The target is a MoaD/ThiS family protein from Bacillota.

Target sequence: MVRVLFFAGIREITRAKETRVAAGSVEELLRELAARYGPKFQSAVYGPDGLSREAILILNGRHLAHLPDGLKTKLVPGDTVSIFPLVAGG

Starting antibody Fv, with each chain numbered sequentially: VH: QVQLVQSGAEVKKPGASVKVSCKASGYTFTKSIMNWVRQATGQGLEWMGGMQPGNGGTGYAQKFQGRVTMTTNTAISTAYMELSSLRSEDTAVYYCVRGLIWSPDSKIEILFDPWGQGTLVTVSS VL: QSVLTQPPSASGTPGQRVTISCSGSSSNIGEFLVSWYQQLPGTAPKLLIYSNNKRPSGVPDRFSGSKSGTSASLAIGGLQSEDEADYYCAALDDDGNFRFVFGGGTRLTVL

Co-folded model of the target and the binder:
């Protein structure tokens, strides 16, 4: 199980500070979360390339932009993923 | 060595726009968030917004929504901040600053390091 | 009004220890890590403390940070004349409006 932390407006959509997901990759994790939390989550977090350009994803303290495999990055049990908006306000 | 070098000082009339540039070197420009912070003379620091150069995503402080546009030209590692409908209270030094996301122990912060040298924008009639 | 409240000024003599407070709320300091920035006269700010109490490379160990509840503190031990500067605490804030905030700043005078 991967631990997922939600912040800011994403936390308001999920009505949870965190959840746990069985997923083998970042993109699989995002699909599972979208299925779980529905259209508002999809709208806030999804974009043309999987993750919205206005969302930030951190895997084990590292920003997605620093992951060589990007959204295809593999996940293992015990990993922590944090998701929050790029921006205050809006 | 990471450096942010900004364009020179500007003098503007109320109602005009200003576009400040910030050229980055010494790091992969598309892999960090570029932020803009301003400081009125003798006053504190005010975060204006940030941008992800790698995908074009932006986020603006509510105070500046509708007046600020942050863009980049990744081919020359340069960020831009444009502020429109200028008023005298927009007189300030404008800084570009690299934002690093830091998330130890499931906590989150954004660290600002390094800062550009600042660009003075004076708005007067 | 600054979301993070700092005293507008502080002072000390060389060799003394000075503290600068930063008062916030559960939506900022209570939830997020605190950083501090030093701004020497006529220069851009620089990162001084991150993650509440950690120093970047090159920052002397006489600078220290701490956090308790919704408040943070910067301590400067062995005060030196070159420490005369403005000091800003900073954190993320999520009170329904997710943003980055600076404290109002504290001007430190070394007497």
């Amino acid at each position: 199980m991967v631990r997922v932390l939600f912040f800011a407006g994403i936390r308001e959509i999920t009505r949870a500070k965190e959840t746990r997901v069985a997923a083998g990759s970042v993109e699989e994790l995002l699909r599972e979360l979208a299925a779980r939390y529905g259209p508002k989550f999809q709208s806030a977090v999804y974009g043309p390339d999987g993750l919205s350009r206005e969302a930030i994803l951190i895997l084990n303290g590292r920003h997605l932009a620093h992951l060589p495999d990007g959204l295809k990055t593999k996940l293992v049990p015990g990993d922590t993923v944090s998701i929050f908006p790029l921006v205050a306000g809006g | 060595q990471v450096q942010l070098v900004q364009s020179g000082a500007e003098v503007k009339k109320p109602g005009a726009s200003v576009k400040v540039s910030c050229k980055a070197s010494g790091y992969t420009f598309t892999k960090s968030i570029m932020n803009w912070v301003r400081q009125a003379t003798g006053q504190g620091l005010e975060w204006m917004g940030g941008m992800q150069p790698g995908n074009g995503g932006t986020g603006y402080a509510q105070k500046f929504q509708g007046r600020v546009t942050m863009t980049t030209n990744t081919a020359i590692s340069t960020a831009y901040m444009e502020l429109s409908s200028l008023r005298s209270e927009d007189t300030a030094v404008y800084y570009c600053v690299r934002g690093l996301i830091w998330s130890p122990d499931s906590k989150i912060e954004i660290l600002f390091d390094p800062w550009g040298q600042g660009t003075l924008v004076t708005v007067s009639s | 009004q600054s979301v993070l409240t700092q005293p507008p000024s502080a002072s000390g003599t060389p060799g003394q220890r000075v503290t600068i407070s930063c008062s916030g709320s559960s939506s900022n300091i209570g939830e997020f890590l605190v950083s501090w920035y030093q701004q020497l006269p006529g220069t851009a700010p620089k990162l001084l403390i991150y993650s509440n109490n950690k120093r970047p490379s090159g920052v002397p160990d006489r600078f220290s940070g701490s956090k308790s509840g919704t408040s943070a503190s910067l301590a400067i031990g062995g005060l030196q004349s070159e420490d005369e500067a403005d000091y800003y605490c900073a954190a993320l804030d999520d009170d329904g409006n997710f943003r980055f905030v600076f404290g109002g700043g504290t001007r430190l005078t070394v007497l």

All structures and binding changes here are computed predictions, not laboratory measurements.

## Variant 1

What is the predicted verdict on light-chain aspartate 94 to asparagine: tighter, looser or the same binding?

Result: About the same, so the starting design remains the current lead. In CDR-L3, Asp94 rests against target Ala8 and hydrogen-bonds to its backbone. Asn94 keeps the packing and loses the bond at little apparent cost.

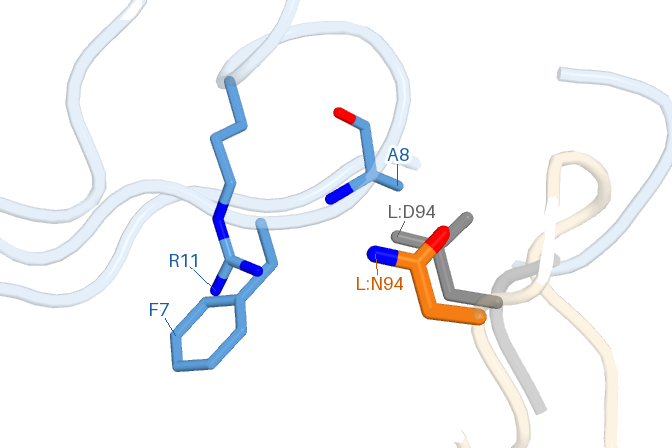
Light-chain aspartate 94 to asparagine, with the old side chain gray, the new one orange, and target Phe7, Ala8 and Arg11 blue. Dashes in these pictures mark polar contacts in a single prediction; the text goes by what most predictions agree on, which may be fewer bonds.

## Variant 2

Is predicted binding worse or better with heavy-chain glycine 59 to serine?

Result: Worse. Gly59 in CDR-H2 grazes target Leu86 and Val87. The variant has no reliable pose, but even a small side chain may crowd this spot.

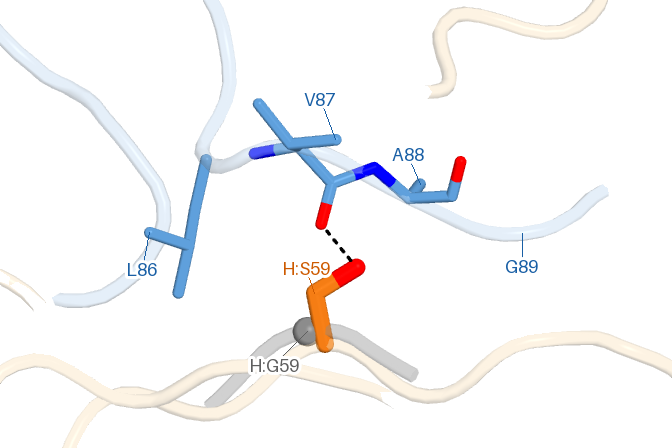
Heavy-chain glycine 59 to serine, with target Leu86, Val87, Ala88 and Gly89.

## Variant 3

How would light-chain phenylalanine 98 to isoleucine change modelled engagement with the target?

Result: It leaves engagement about unchanged. Ile98 in CDR-L3 keeps the packing on target Ala8, Phe84 and Pro85 and the backbone bonds to Ala88 and Gly89. It loses Val87, while heavy-chain Gln62 gains target Gly90. The aromatic ring seems dispensable.

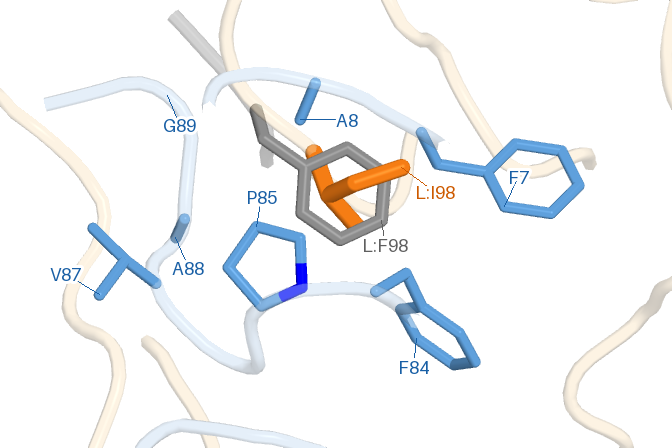
Light-chain phenylalanine 98 to isoleucine, with target Ala8, Phe84, Pro85 and Val87.

## Variant 4

Is the heavy-chain glycine 57 to leucine variant predicted to bind more tightly than the current lead?

Result: No, far less tightly. Gly57 in CDR-H2 lightly touches target Arg53 and Leu86. Leucine gives no dependable pose, perhaps because it lacks room or the loop needs glycine's flexibility.

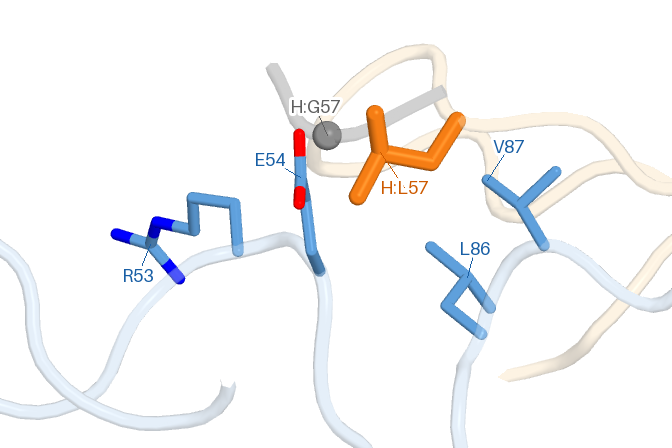
Heavy-chain glycine 57 to leucine, with target Arg53, Glu54 and Leu86.

## Variant 5

With heavy-chain threonine 58 to valine and serine 103 to histidine, is computed binding tighter, looser or the same?

Result: Looser. Thr58 in CDR-H2 brushes target Glu54 and Leu86, and Ser103 in CDR-H3 sits against target Gly61. The variant's pose is uncertain, and neither mutation can be blamed individually.

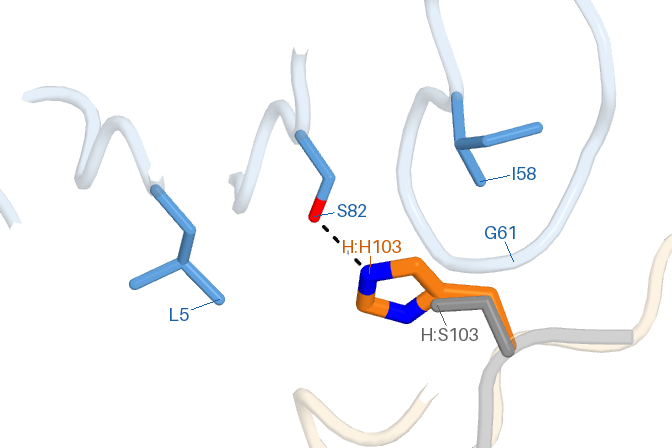
Heavy-chain serine 103 to histidine, with target Leu5, Ile58, Gly61 and Ser82.

## Variant 6

Does heavy-chain asparagine 55 to glycine make predicted binding worse or better?

Result: Much worse. Asn55 in CDR-H2 packs against target Arg53 and bonds to it through its own backbone. Glycine removes the side chain and may loosen the loop, though no trustworthy pose confirms this.

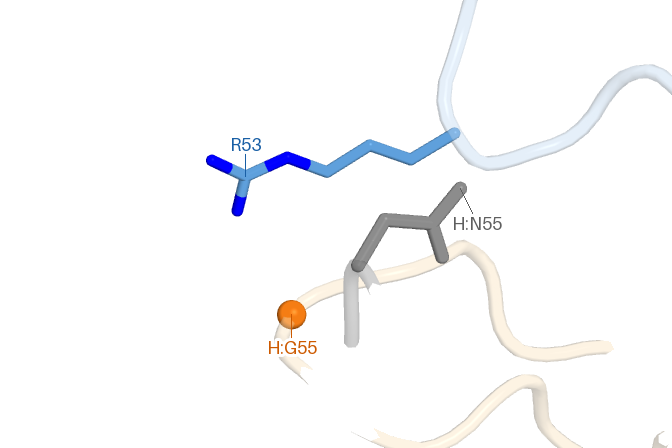
Heavy-chain asparagine 55 to glycine, overlaid on the earlier design's pose, with target Arg53.

## Variant 7

How would light-chain glutamate 31 to arginine, with arginine 99 to aspartate, change predicted engagement?

Result: It weakens engagement, leaving no reliable pose. Glu31 in CDR-L1 forms a salt bridge with target Arg11, while Arg99 in CDR-L3 skims target Ala88. Setting arginine opposite arginine is a plausible cause, but either charge reversal could be responsible.

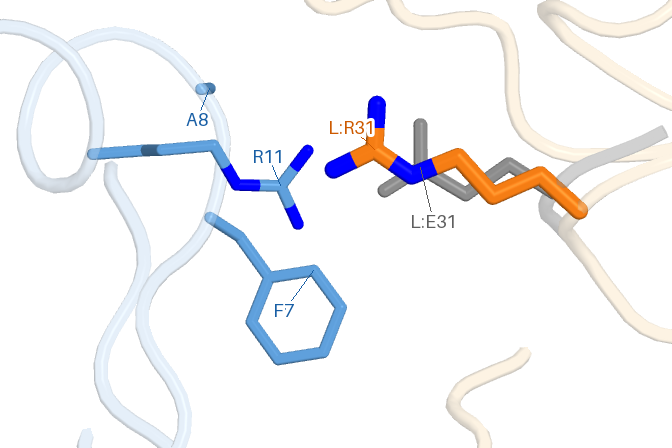
Light-chain glutamate 31 to arginine, with target Phe7, Ala8 and Arg11.

## Variant 8

Is the heavy-chain glycine 57 to tryptophan variant expected to bind more tightly than the current lead?

Result: No, far less tightly. Like leucine, tryptophan yields no credible pose. The site beside target Arg53 and Leu86 apparently rejects both aliphatic and aromatic bulk.

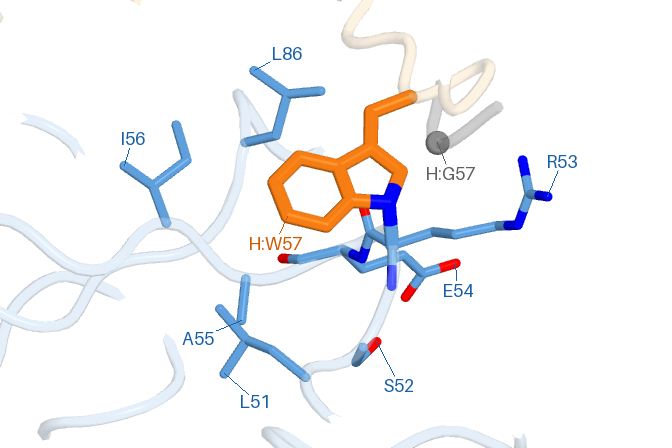
Heavy-chain glycine 57 to tryptophan, with target Arg53, Glu54, Ile56 and Leu86.

## Variant 9

What is the computed verdict on heavy-chain glycine 59 to leucine with light-chain glutamate 31 to tyrosine: tighter, looser or the same?

Result: Much looser, with no settled pose. Leucine adds bulk near target Leu86 and Val87, and tyrosine removes the charge that pairs with target Arg11. Either or both could explain the drop.

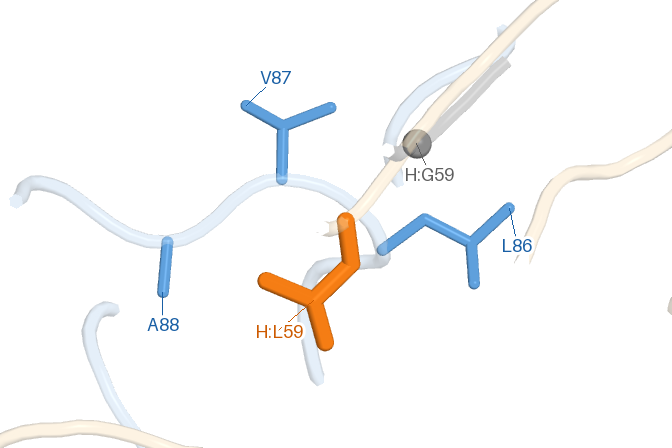
Heavy-chain glycine 59 to leucine, with target Leu86, Val87 and Ala88.

## Variant 10

Is modelled binding worse or better with heavy-chain isoleucine 33 to leucine and asparagine 55 to arginine?

Result: Better, and this variant becomes the current lead. In CDR-H1, Leu33 packs against target Ile56, which Ile33 only grazed. Arg55 reaches farther than asparagine, bonding to the backbone of target Leu51 and Ser52 and lying against Leu51 and Arg53. The credit cannot be divided between the mutations.

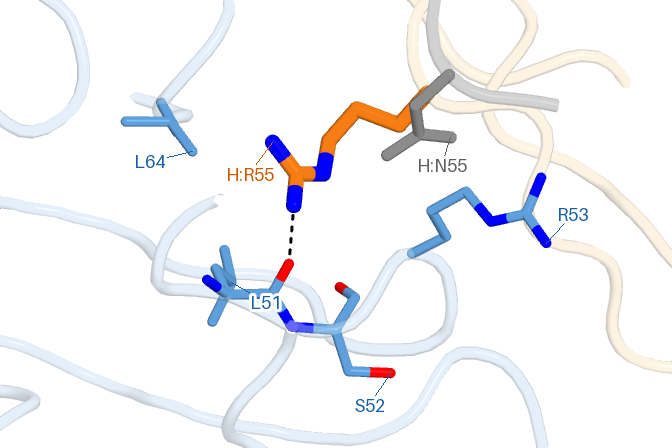
Heavy-chain asparagine 55 to arginine, with target Leu51, Ser52, Arg53 and Leu64.

## Variant 11

How would light-chain phenylalanine 98 to glycine change computed engagement?

Result: It strengthens engagement and is carried forward. Gly98 gives up the packing on target Ala8, Phe84, Pro85 and Val87 and the backbone bond to Ala88, only brushing Ala8 and Val87. Heavy-chain Arg55 and Ser106 lose bonds to target Ser52 and Arg3, respectively. These losses do not explain the gain; perhaps glycine lets CDR-L3 settle more comfortably.

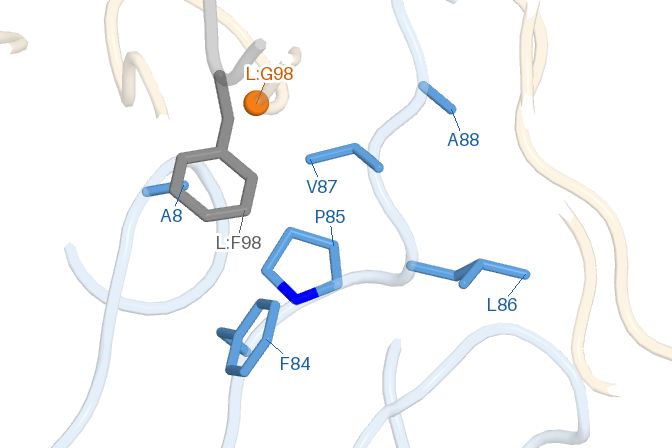
Light-chain phenylalanine 98 to glycine, with target Ala8, Phe84, Pro85 and Val87.

## Variant 12

Is the heavy-chain arginine 55 to tyrosine variant predicted to bind more tightly than the current lead?

Result: No, far less tightly. In the current lead, Arg55 forms a salt bridge with target Asp49, bonds to the Leu51 backbone and packs against Leu51 and Leu64. Tyr55 only packs, on Arg53 and Leu64. Together with the glycine result, this suggests the position needs polar contacts as well as bulk.

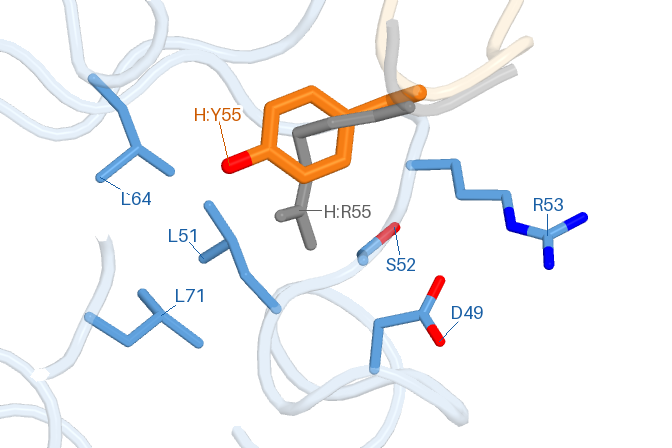
Heavy-chain arginine 55 to tyrosine, with target Asp49, Leu51, Arg53 and Leu64.

## Variant 13

In the current lead, does light-chain aspartate 94 to asparagine give tighter, looser or the same predicted binding?

Result: Tighter, and the mutation is kept. Asn94 trades a salt bridge with target Arg11 for a hydrogen bond to the Ala8 backbone, still packing on Ala8. Light-chain Arg99 now rests on target Phe84 and bonds to the backbone of Pro85 and Val87. The same mutation was neutral earlier, so its benefit probably depends on intervening changes, perhaps nearby Gly98.

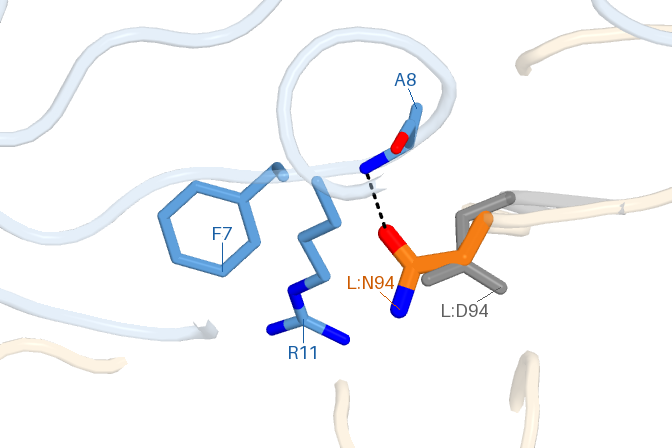
Light-chain aspartate 94 to asparagine, with target Phe7, Ala8 and Arg11.

## Variant 14

Is predicted binding worse or better with heavy-chain serine 106 to asparagine?

Result: Neither; it is about unchanged, and serine stays. Ser106 in CDR-H3 skims target Arg3, Leu5 and Thr80. Asn106 packs against Leu5 and Thr80, but closer contact here seems to add little.

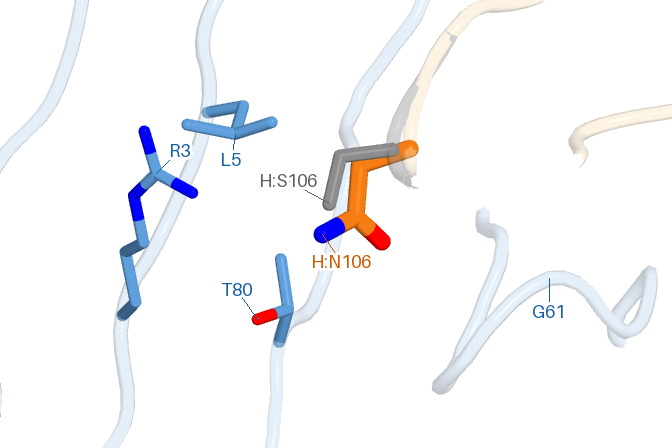
Heavy-chain serine 106 to asparagine, with target Arg3, Leu5 and Thr80.

## Variant 15

How would light-chain phenylalanine 32 to valine change modelled engagement?

Result: It weakens engagement. Phe32 in CDR-L1 lies against target Phe7 and Phe84, whereas valine makes no lasting contact, probably being too short. Light-chain Arg99 also loses its packing on Phe84, and new contacts elsewhere, to target Arg3, Gly9 and Ala65, do not compensate.

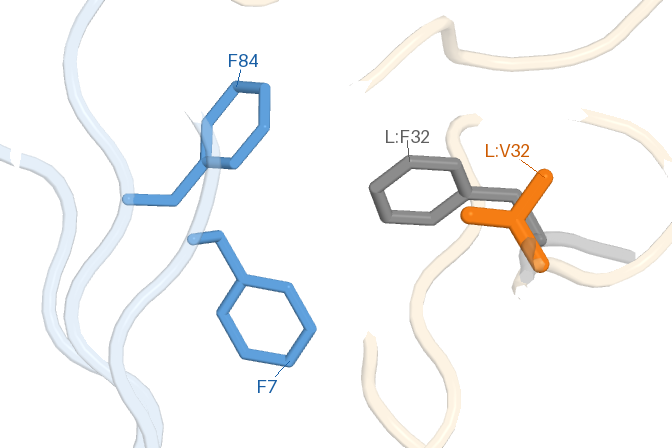
Light-chain phenylalanine 32 to valine, with target Phe7 and Phe84.

## Variant 16

Is the heavy-chain serine 103 to alanine variant expected to bind more tightly than the current lead?

Result: No, about as tightly, so serine stays. Ala103 keeps the packing on target Ile58 and loses that on Gly61, suggesting that the hydroxyl contributes little.

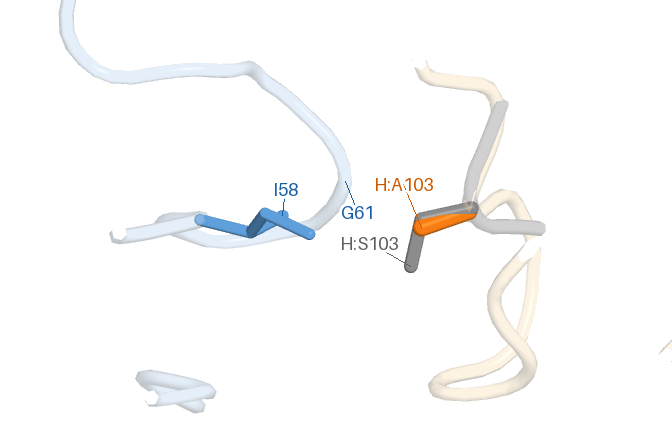
Heavy-chain serine 103 to alanine, with target Ile58 and Gly61.

## Variant 17

What is the predicted verdict on light-chain leucine 92 to alanine: tighter, looser or the same binding?

Result: Tighter, making this the current lead. Leu92 in CDR-L3 packs against target Phe84, which Ala92 hardly touches. Heavy-chain Ile101 gains Phe84 while losing target Ile58, heavy-chain Ser103 swaps packing on target Gly61 for a backbone bond, and heavy-chain Lys31 gains target Ala65. The smaller side chain may let CDR-H3 seat better.

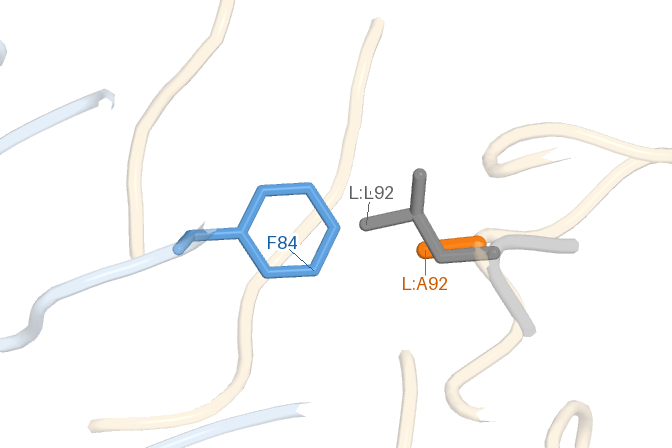
Light-chain leucine 92 to alanine, with target Phe84.

## The final design

The best design carries heavy-chain Leu33 and Arg55 and light-chain Ala92, Asn94 and Gly98. It is predicted to bind far better than the starting design, with a confidently modelled interface.

Final sequence: VH: QVQLVQSGAEVKKPGASVKVSCKASGYTFTKSLMNWVRQATGQGLEWMGGMQPGRGGTGYAQKFQGRVTMTTNTAISTAYMELSSLRSEDTAVYYCVRGLIWSPDSKIEILFDPWGQGTLVTVSS VL: QSVLTQPPSASGTPGQRVTISCSGSSSNIGEFLVSWYQQLPGTAPKLLIYSNNKRPSGVPDRFSGSKSGTSASLAIGGLQSEDEADYYCAAADNDGNGRFVFGGGTRLTVL

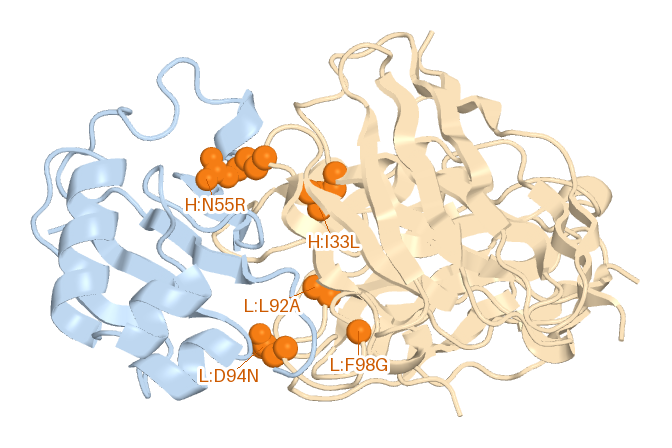
The final complex, with the target pale blue, the binder pale orange and the side chains that differ from the start as orange spheres.

## What the target wants

The predictions favor hydrophobic cover for target Phe7, Ile56, Ile58 and Phe84, supplied mainly by light-chain Phe32 and Phe100 and heavy-chain Leu33, Ile101 and Ile108. Of these, light-chain Phe32 has the most direct support for needing a large side chain.

Around that patch, they favor matched charges: heavy-chain Arg55 for target Asp49, and light-chain Glu31 for target Arg11, although Glu31 was never changed alone. Light-chain Asn94 and Arg99 and heavy-chain Gln52 supply hydrogen bonds to the target's backbone.

They also favor small residues at light-chain 92 and 98, where fewer direct contacts accompany better predicted binding, and glycine at heavy-chain 57 and 59. Heavy-chain 103 tolerates alanine and 106 tolerates asparagine, without gain. The changes to avoid are added bulk at those two heavy-chain glycines, glycine or tyrosine at heavy-chain 55, and shrinking light-chain Phe32 to valine.